Target, a cupin domain-containing protein from Caldilineae: MKVFPLSERVDRTGEVALGPDESGTLTTYLIYGKLAPGETGRRLRPGEGREEILFVIEGTVRLEGAGRSDITCHSGWAVALPEGSDLWLSNLTSRPAQYVIAGGFTEPARFLQELQREARREQLQRES

Starting binder, a nanobody (VHH): QVQLQESGGGLVQAGGSLRLSCAASGTTSNILAMGWYRQAPGKEREFVAAIIWNGETIYADSVKGRFTISRDNAKNTVYLQMNSLKPEDTAVYYCAVARFISASNEITTYWGQGTQVTVSS

Co-folded model of the target and the binder:
């Protein structure tokens, strides 16, 4: 059993991810994040084949965009980010905020197919 | 943040074999997939093979049965064993790594500089 001190591993981006390659889990990942007071513009975009839940550990964050706006999430609250979510995360307060994102790959085999499709998609765009 | 170093390319006669290696260094946590693409002169870059975190693999139809991808997690290294090589396999082979970029909750692909494989008839 391995312990992962994610809060100590946060870099300049303000986040750290524990992916399944490191954790040994099959489908799940975890992201720990910090937002400094006044920080804006952090994108939350799980994309195809992934879904997430954001949980605020401390502080208050605001989520905007992608068919939703002006969502405020306080400490102890959670927001579901289904596949296709595309949001911006901000901390408009004078205090730091911390959160965790619990996420999953809905179909790992689809991820393999997406790797193959990315090469074809790039090729088709150049030809058009 | 991730540097990729390919090796193992060269000149080989048709029917021969080569083994490509690609070592990842720098920030190597959260690597979800490692793989190979190739680009022949005058052609677009095409997918060859990939392996993901759970050991599952995928191959382009043109190399299936002849090429084998494998990974050494302890060394962050991916290998491509190429058997029964044909002149049409001649290309620059690029290593690719897909990794989490936690700041934007995105997956980013990193590319090596490529290694030349030439198969003479």
């Amino acid at each position: 059993m391995k312990v992962f001190p994610l809060s100590e591993r946060v870099d300049r981006t303000g986040e750290v991810a524990l992916g399944p390659d490191e954790s040994g889990t099959l489908t799940t990942y975890l992201i720990y994040g910090k937002l400094a007071p006044g920080e804006t513009g952090r994108r939350l975009r799980p994309g195809e084949g992934r879904e997430e839940i954001l949980f605020v550990i401390e502080g208050t964050v605001r989520l905007e965009g992608a068919g939703r706006s002006d969502i405020t999430c306080h400490s102890g609250w959670a927001v579901a980010l289904p596949e296709g979510s595309d949001l911006w995360l901000s901390n408009l307060t004078s205090r730091p905020a911390q959160y965790v994102i619990a996420g999953g790959f809905t179909e790992p085999a689809r991820f393999l197919q997406e790797l193959q499709r990315e090469a074809r998609r790039e090729q088709l765009q150049r030809e058009s | 943040q991730v540097q990729l170093q390919e090796s193992g390319g060269g000149l080989v006669q048709a029917g021969g074999s080569l083994r490509l290696s690609c070592a990842a260094s720098g920030t190597t946590s959260n690597i979800l997939a490692m793989g190979w693409y190739r680009q022949a002169p005058g052609k677009e870059r095409e997918f060859v093979a990939a392996i993901i975190w759970n050991g599952e693999t995928i191959y382009a139809d043109s190399v299936k049965g002849r090429f084998t991808i494998s990974r050494d997690n302890a060394k962050n290294t991916v290998y491509l064993q190429m058997n029964s090589l044909k002149p049409e396999d001649t290309a620059v082979y690029y290593c690719a790594v897909a990794r989490f970029i936690s700041a934007s909750n995105e997956i980013t692909t990193y590319w090596g500089q490529g290694t030349q494989v030439t198969v003479s008839s």

The site has a hydrophobic helical face around target Phe111, Leu112 and Leu115, exposed backbone from target Ala17 to Asp21, and a charged patch with target Glu15, Arg50 and Glu52. The binder meets these with its loops, CDR1 to CDR3, and part of its framework. Numbering is sequential along each chain, not by an antibody scheme, and all mutations are in the binder.

Every structure and outcome here is a computed prediction, plausible but untested by experiment.

## Step 1: All three loops

Once p.Leu32Val, p.Trp53Tyr, p.Phe100Leu and p.Asn105Tyr are introduced, the binder is predicted to hold the target more loosely. The starting design remains the current lead.

In the lead, binder Trp53 lies against target Pro20, Phe105, Pro108 and Phe111, and binder Asn105 hydrogen-bonds to target Glu52. Tyrosine may cover too little at the first position and crowd the second. The variant has no reliable pose, so both ideas are inferences.

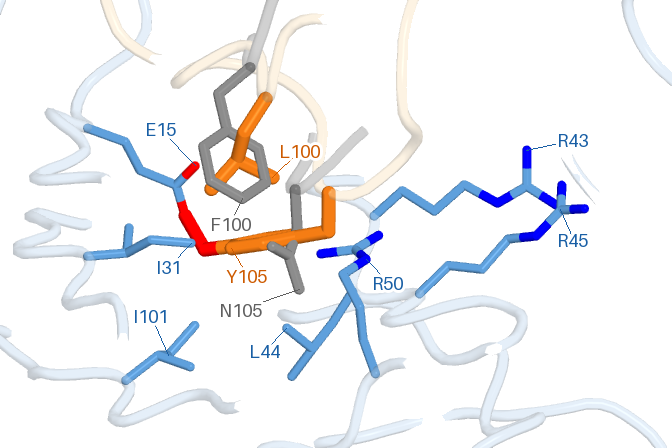
Binder p.Asn105Tyr and p.Phe100Leu near target Glu15, Arg43 and Arg50, with old side chains gray, new ones orange and target residues blue. Throughout, dashed lines are the polar contacts of just the one model drawn; the description keeps to bonds found in a majority of the models.

## Step 2: CDR2

When you put p.Ile52Met, p.Trp53Lys and p.Tyr59Asn into the binder, predicted affinity falls sharply. None is kept.

Binder Ile52 and Trp53 both cover target Phe111, while binder Tyr59 has no lasting contact. The model cannot place the variant with confidence, but trading a broad ring for a charged lysine probably suits this nonpolar surface poorly.

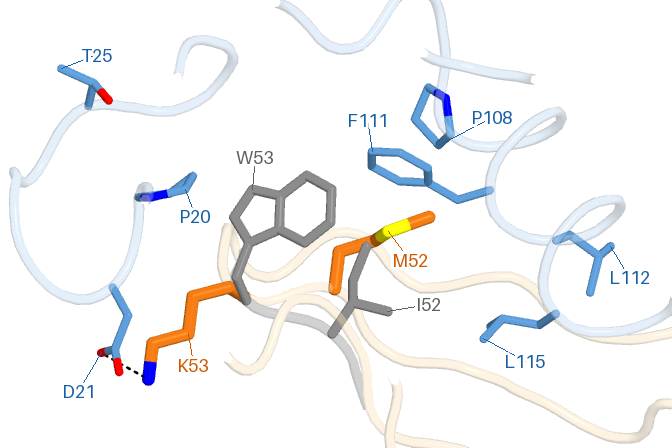
Binder p.Trp53Lys and p.Ile52Met near target Pro20, Pro108, Phe111 and Leu112.

## Step 3: Positions 52, 103 and 105

The triple mutation p.Ile52Leu, p.Ala103Ser and p.Asn105Phe in the binder weakens predicted binding. The current lead stands.

Phenylalanine cannot reproduce the side-chain hydrogen bond from binder Asn105 to target Glu52. Leucine branches differently from isoleucine and may fit target Phe111 and Leu112 less well. Without a dependable pose, the cause stays open.

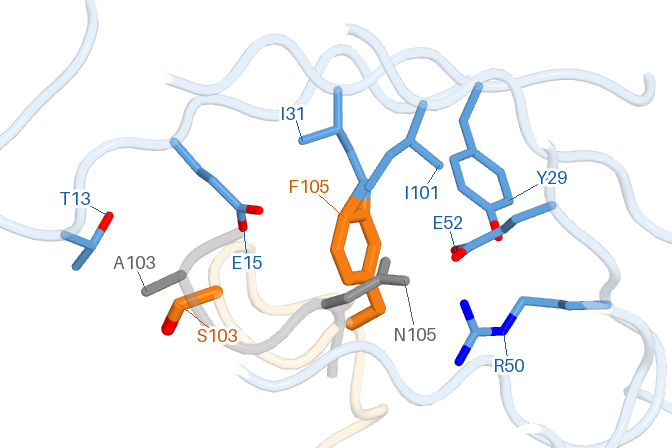
Binder p.Asn105Phe and p.Ala103Ser near target Thr13, Arg50 and Glu52.

## Step 4: Charges in CDR3

In models of the complex, the variant with p.Phe100Leu, p.Ser102Gly, p.Asn105Asp and p.Glu106Arg binds about as favorably as the current lead. It is not carried forward.

Binder Arg106 forms salt bridges with target Glu15 and Glu52, whereas the glutamate only grazed the target. Binder Asp105 pairs with target Arg45, and leucine keeps the contacts with target Ala17 and Tyr29. Losses may offset these gains: the earlier hydrogen bonds of binder positions 102 and 105 disappear, as does the one from binder Asn30 to target Asp21.

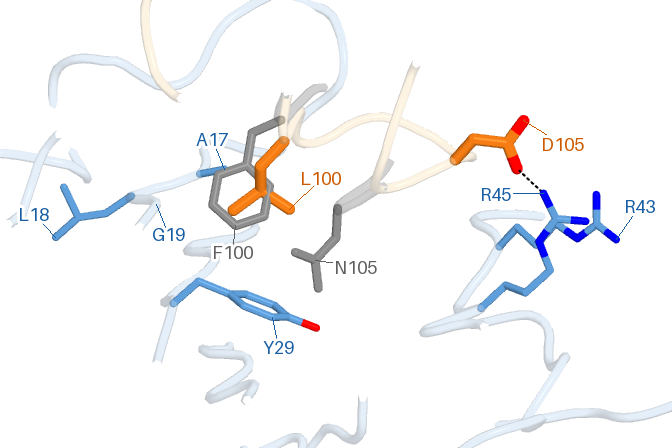
Binder p.Asn105Asp and p.Phe100Leu near target Ala17, Tyr29 and Arg45, with the old binder overlaid on the new pose.

## Step 5: An aspartate, two tyrosines and a serine

If p.Asn30Asp, p.Ile52Tyr, p.Asn54Tyr and p.Ala103Ser are applied, binding is expected to drop steeply. All are discarded.

Binder Asn30 hydrogen-bonds to the backbone of target Ala17 and Gly19. Aspartate lacks the amide's donor group and would bring negative charge near target Asp21. The tyrosines may also crowd CDR2, though no trustworthy pose is available to check.

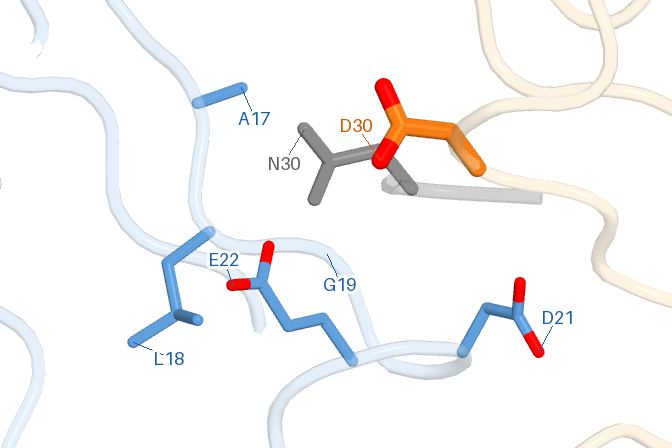
Binder p.Asn30Asp near target Ala17, Gly19 and Asp21.

## Step 6: Along CDR3

Once p.Ile101Thr, p.Ser102Gly, p.Ala103Arg and p.Thr109Ser are in place, the binder is predicted to bind much as before. The current lead is unchanged.

Glycine gives up the serine's hydrogen bond to the backbone of target Glu15, while binder Ser104 gains one to the backbone of target Arg43, possibly an even trade. Arginine rests on target Thr13 as alanine did, with no salt bridge. Binder positions 101 and 109 make little or no contact.

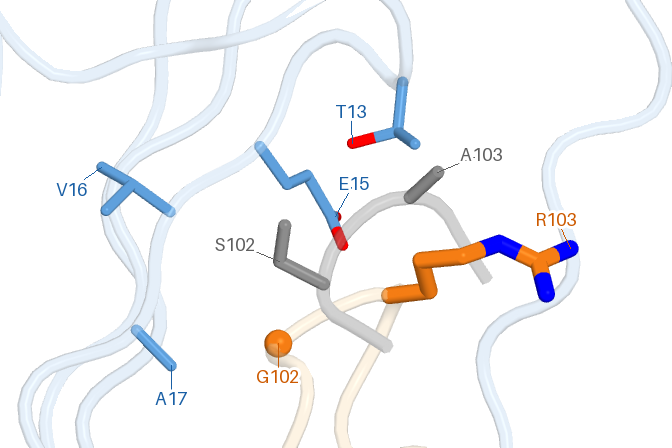
Binder p.Ser102Gly and p.Ala103Arg near target Thr13, Glu15 and Ala17.

## Step 7: Isoleucines and amides

When you put p.Asn30Ile, p.Asn54Ile, p.Ala103Asn and p.Ser104Gln into the binder, computed affinity falls. The set is dropped.

An isoleucine side chain cannot make the hydrogen bonds that tie binder Asn30 to the target backbone. That is a plausible cost, but the variant's placement is uncertain and the other mutations may contribute.

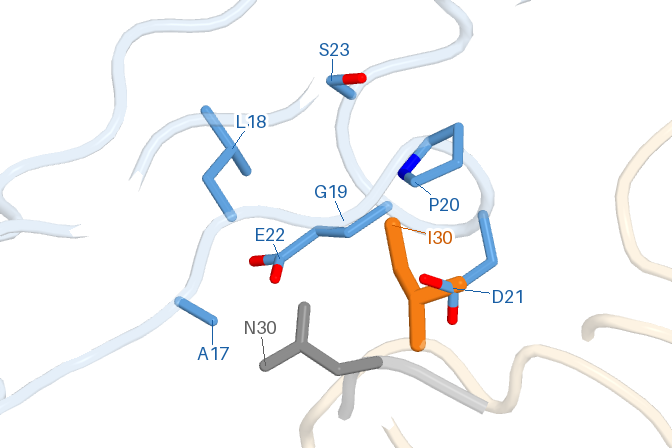
Binder p.Asn30Ile near target Ala17, Gly19 and Asp21, with the variant overlaid on the earlier design's pose.

## Step 8: Positions 30, 53, 102 and 107

The combination of p.Asn30Ile, p.Trp53Leu, p.Ser102Arg and p.Ile107Trp greatly weakens modelled binding. The current lead stays.

The binder loses both the Asn30 amide and the Trp53 ring. It also gains bulk where its Ser102 lies against target Glu15 to Ala17 and its Ile107 meets target Arg50 and Phe111. No convincing pose emerges, so lost contacts and crowding cannot be told apart.

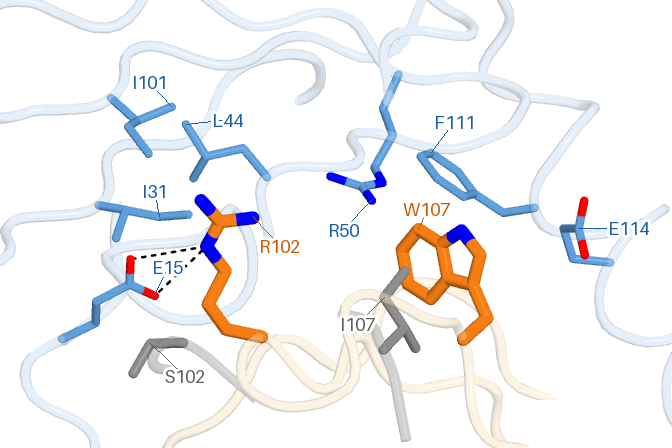
Binder p.Ser102Arg and p.Ile107Trp near target Glu15, Arg50 and Phe111.

## Step 9: Position 58 and CDR3

In the modelled complex, the variant with p.Ile58Pro, p.Ile101Ser, p.Ser104Asn and p.Glu106Arg binds more favorably than the current lead. It becomes the new lead.

Binder Arg106 reaches target Ile31 and Pro46 and forms a salt bridge with target Glu52. Binder Asn104 settles against target Arg43, which serine only brushed. Proline keeps the contact with target Leu112, and binder Ser101 grazes target Ala17. In the framework, binder Gln39 gains a hydrogen bond to target Glu127, although some packing is lost elsewhere.

Arginine appears to suit the acidic patch, but it also featured in the neutral step 4, so the credit belongs to the set.

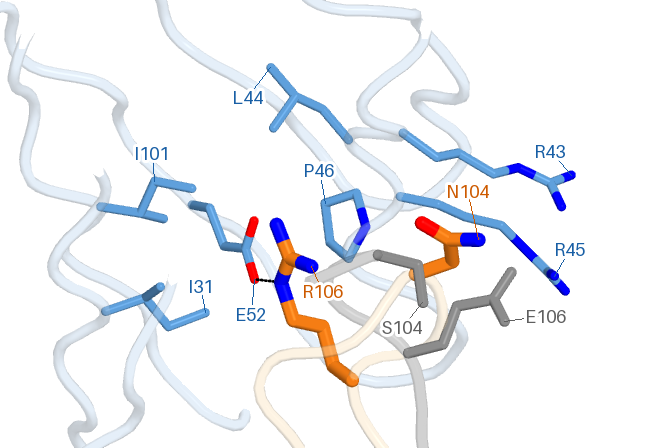
Binder p.Glu106Arg and p.Ser104Asn near target Ile31, Arg43, Pro46 and Glu52.

## Step 10: Positions 30, 100 and 102

If p.Asn30His, p.Phe100Tyr and p.Ser102Asn are applied, predicted binding goes far down. None is retained.

Each enlarges a residue already in contact. Binder Asn30 and Ser102 hydrogen-bond to target backbone, and binder Phe100 lies against target Ala17 to Gly19, Tyr29 and Ile31. Space along this stretch may be tight, though the variant gives no reliable structure to confirm it.

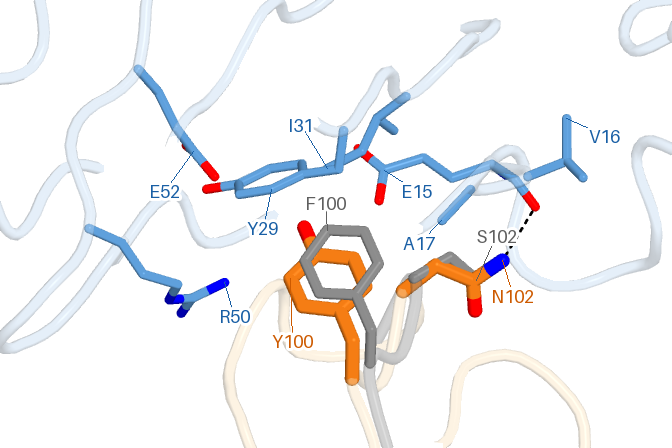
Binder p.Phe100Tyr and p.Ser102Asn near target Glu15, Ala17 and Tyr29.

## Step 11: Around target Phe111

Once p.Ile31Asn, p.Leu32Asp, p.Trp53Tyr and p.Ala98Phe are made, the binder is expected to bind far more loosely. The current lead is kept.

Binder Leu32, Trp53 and Ala98 all touch target Phe111. The mutations would put a charge beside that ring, shrink one neighbor and greatly enlarge another. Disrupted hydrophobic packing is a reasonable guess, with the new pose unresolved.

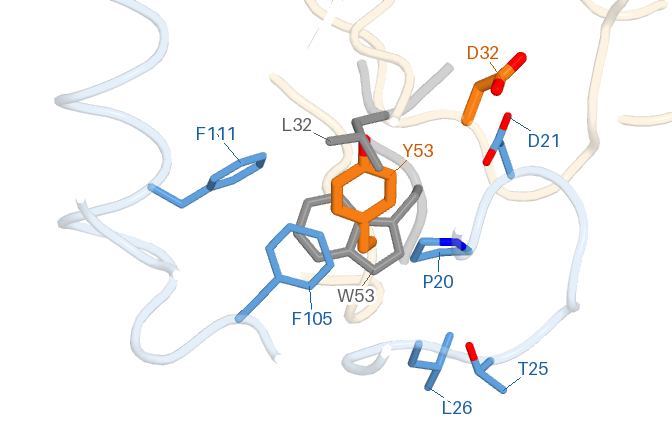
Binder p.Trp53Tyr and p.Leu32Asp near target Pro20, Phe105 and Phe111.

## Step 12: Positions 32, 56, 104 and 106

When you put p.Leu32Ile, p.Glu56Leu, p.Asn104Tyr and p.Arg106Lys into the binder, predicted affinity falls. The variant is set aside.

Binder Ile32 keeps the leucine's contacts and binder Leu56 gains packing against target Pro108, so the cost probably lies in CDR3. Tyrosine only skims target Arg43. Lysine, despite its positive charge, loses the salt bridge to target Glu52 and the packing against target Ile31 and Pro46. The reach and flat guanidinium group of arginine may matter as well as its charge.

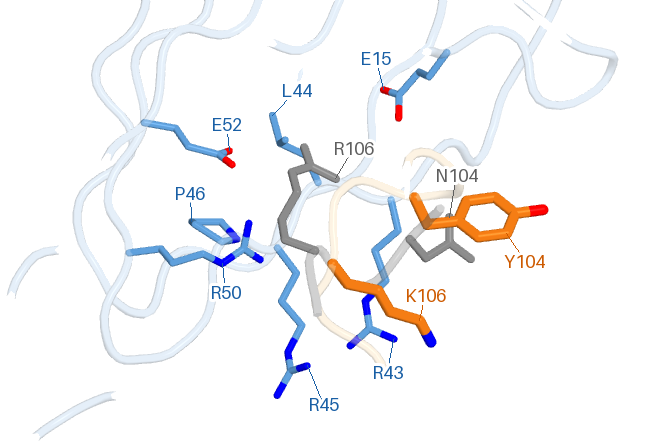
Binder p.Arg106Lys and p.Asn104Tyr near target Arg43, Pro46 and Glu52.

## Step 13: Smaller side chains

The size reductions p.Leu32Val, p.Phe100Leu and p.Ala103Gly in the binder strengthen predicted binding. All three enter the current lead.

Valine still meets target Phe105 and Phe111, and leucine still meets target Ala17 and Tyr29, though each covers less surface. CDR3 gains hydrogen bonds from the binder's Gly103 backbone to target Glu15, its Ser102 to target Asp11, and its Asn104 to the backbone of target Arg43. A better-seated loop may outweigh the loss of the hydrogen bond from binder Trp53 to target Leu26.

The same valine and leucine appeared in step 1, which suggests that the tyrosines or the different background caused that decline.

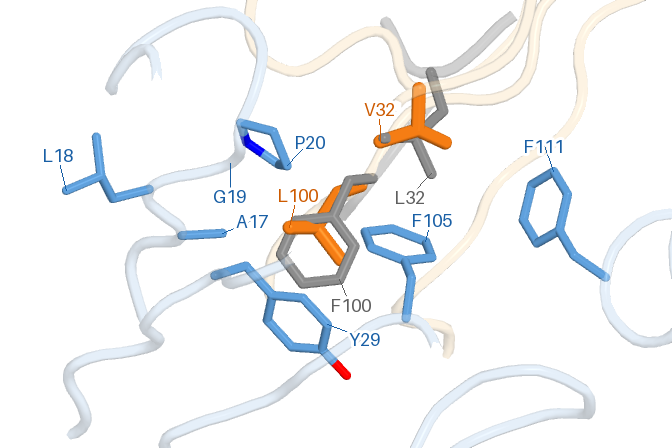
Binder p.Phe100Leu and p.Leu32Val near target Ala17, Tyr29, Phe105 and Phe111.

## Step 14: Position 54 and CDR3

In models of the complex, the variant with p.Asn54Ser, p.Ser102Val, p.Asn104Tyr and p.Arg106Ile binds far less favorably than the current lead. It is dropped.

Isoleucine forfeits the salt bridges to target Glu15 and Glu52. Valine packs along the target strand but loses the hydrogen bonds to target Asp11 and Thr13, and tyrosine loses the one to target Arg43. Binder Ser54 hardly reaches target Leu26. Nonpolar contact seems a poor substitute for polar pairing on this charged surface.

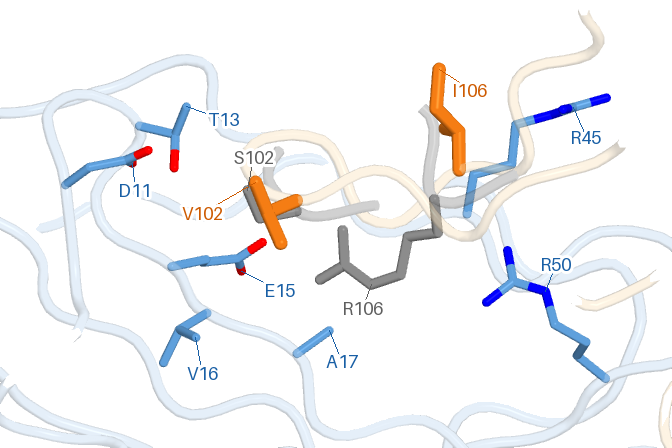
Binder p.Ser102Val and p.Arg106Ile near target Asp11, Thr13, Glu15 and Arg50.

## Step 15: Position 28 and late CDR3

If p.Thr28Lys, p.Asn105Asp, p.Ile107Phe and p.Thr109Ile are applied, binding is predicted to go down. The current lead holds.

Binder position 107 shifts from target Arg50 to target Phe111 and Leu115, and binder Ile109 gains packing against target Leu115 and Glu118. Binder Lys28 and Asp105 form no salt bridges. Meanwhile, packing is lost between binder Arg45 and target Ala119, and between binder Asn104 and target Arg43. These mixed changes do not clearly explain the result.

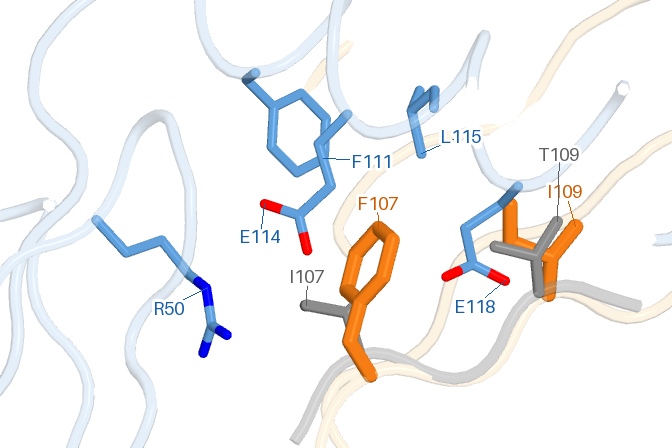
Binder p.Ile107Phe and p.Thr109Ile near target Arg50, Phe111, Leu115 and Glu118.

## Step 16: Three threonines and a serine

Once p.Thr28Ile, p.Thr57Ile, p.Ser102Gly and p.Thr108Pro are introduced, the binder is predicted to hold the target more tightly. This variant becomes the current lead.

None of the new residues makes a firm contact, and glycine gives up the hydrogen bonds to target Asp11 and Thr13. Binder Asn104, however, adds a hydrogen bond to the backbone of target Gly41 and packs against target Arg42. Less favorably, binder Arg106 comes near the like-charged target Arg50.

Glycine and proline may reshape CDR3, but the contacts explain the gain only partly, and the same glycine appeared in the neutral steps 4 and 6.

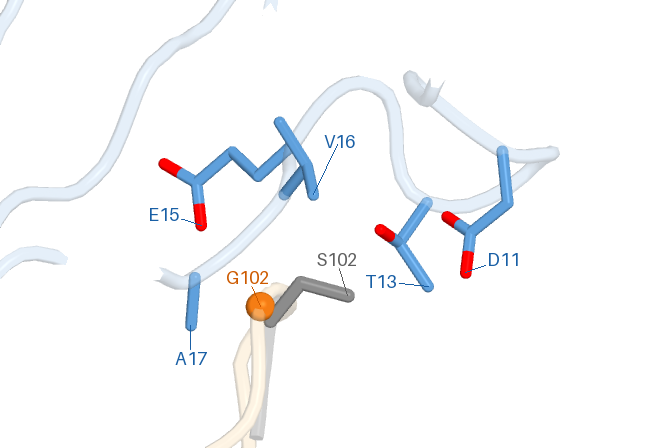
Binder p.Ser102Gly near target Asp11, Thr13, Glu15 and Ala17.

## The resulting design

The best design overall combines steps 9, 13 and 16 and is predicted to bind far better than the start: QVQLQESGGGLVQAGGSLRLSCAASGTISNIVAMGWYRQAPGKEREFVAAIIWNGEIPYADSVKGRFTISRDNAKNTVYLQMNSLKPEDTAVYYCAVARLSGGNNRIPTYWGQGTQVTVSS

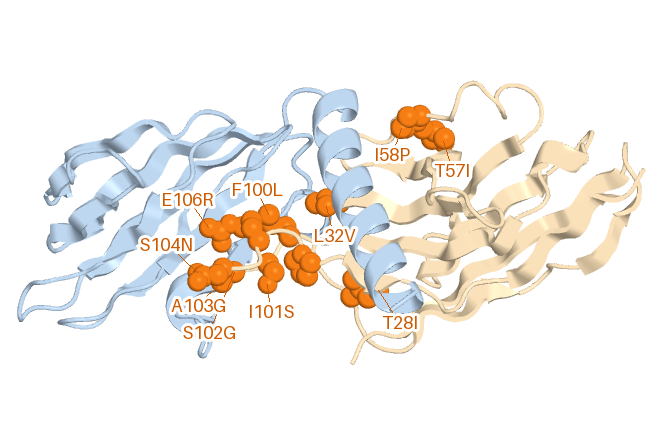
The whole final complex, with the target pale blue, the binder pale orange and side chains that differ from the start as orange spheres.

## What the predictions favor

No mutation is tested alone, so these preferences are inferred from groups. Over target Phe105, Pro108 and Phe111, the predictions favor hydrophobic cover from binder Trp53 and Ile52, with a compact aliphatic residue at binder position 32. Against the backbone of target Ala17 and Gly19, they favor the small amide of binder Asn30. The binder's framework residues Tyr37, Gln39, Arg45 and Trp111 extend the interface along the target helix.

In the binder's CDR3, they favor arginine at 106 to pair with target Glu15 and Glu52, and asparagine at 104 to bond to the backbone of target Gly41 and Arg43. Leucine suffices at binder position 100, and glycines fit at 102 and 103.

The predictions argue against replacing binder Asn30, Ile52 or Trp53, since every variant that does so fares worse and lacks a reliable pose. They also disfavor charges against the aromatic patch and, in the binder, anything larger than serine at 102, tyrosine at 104, or lysine or isoleucine in place of Arg106.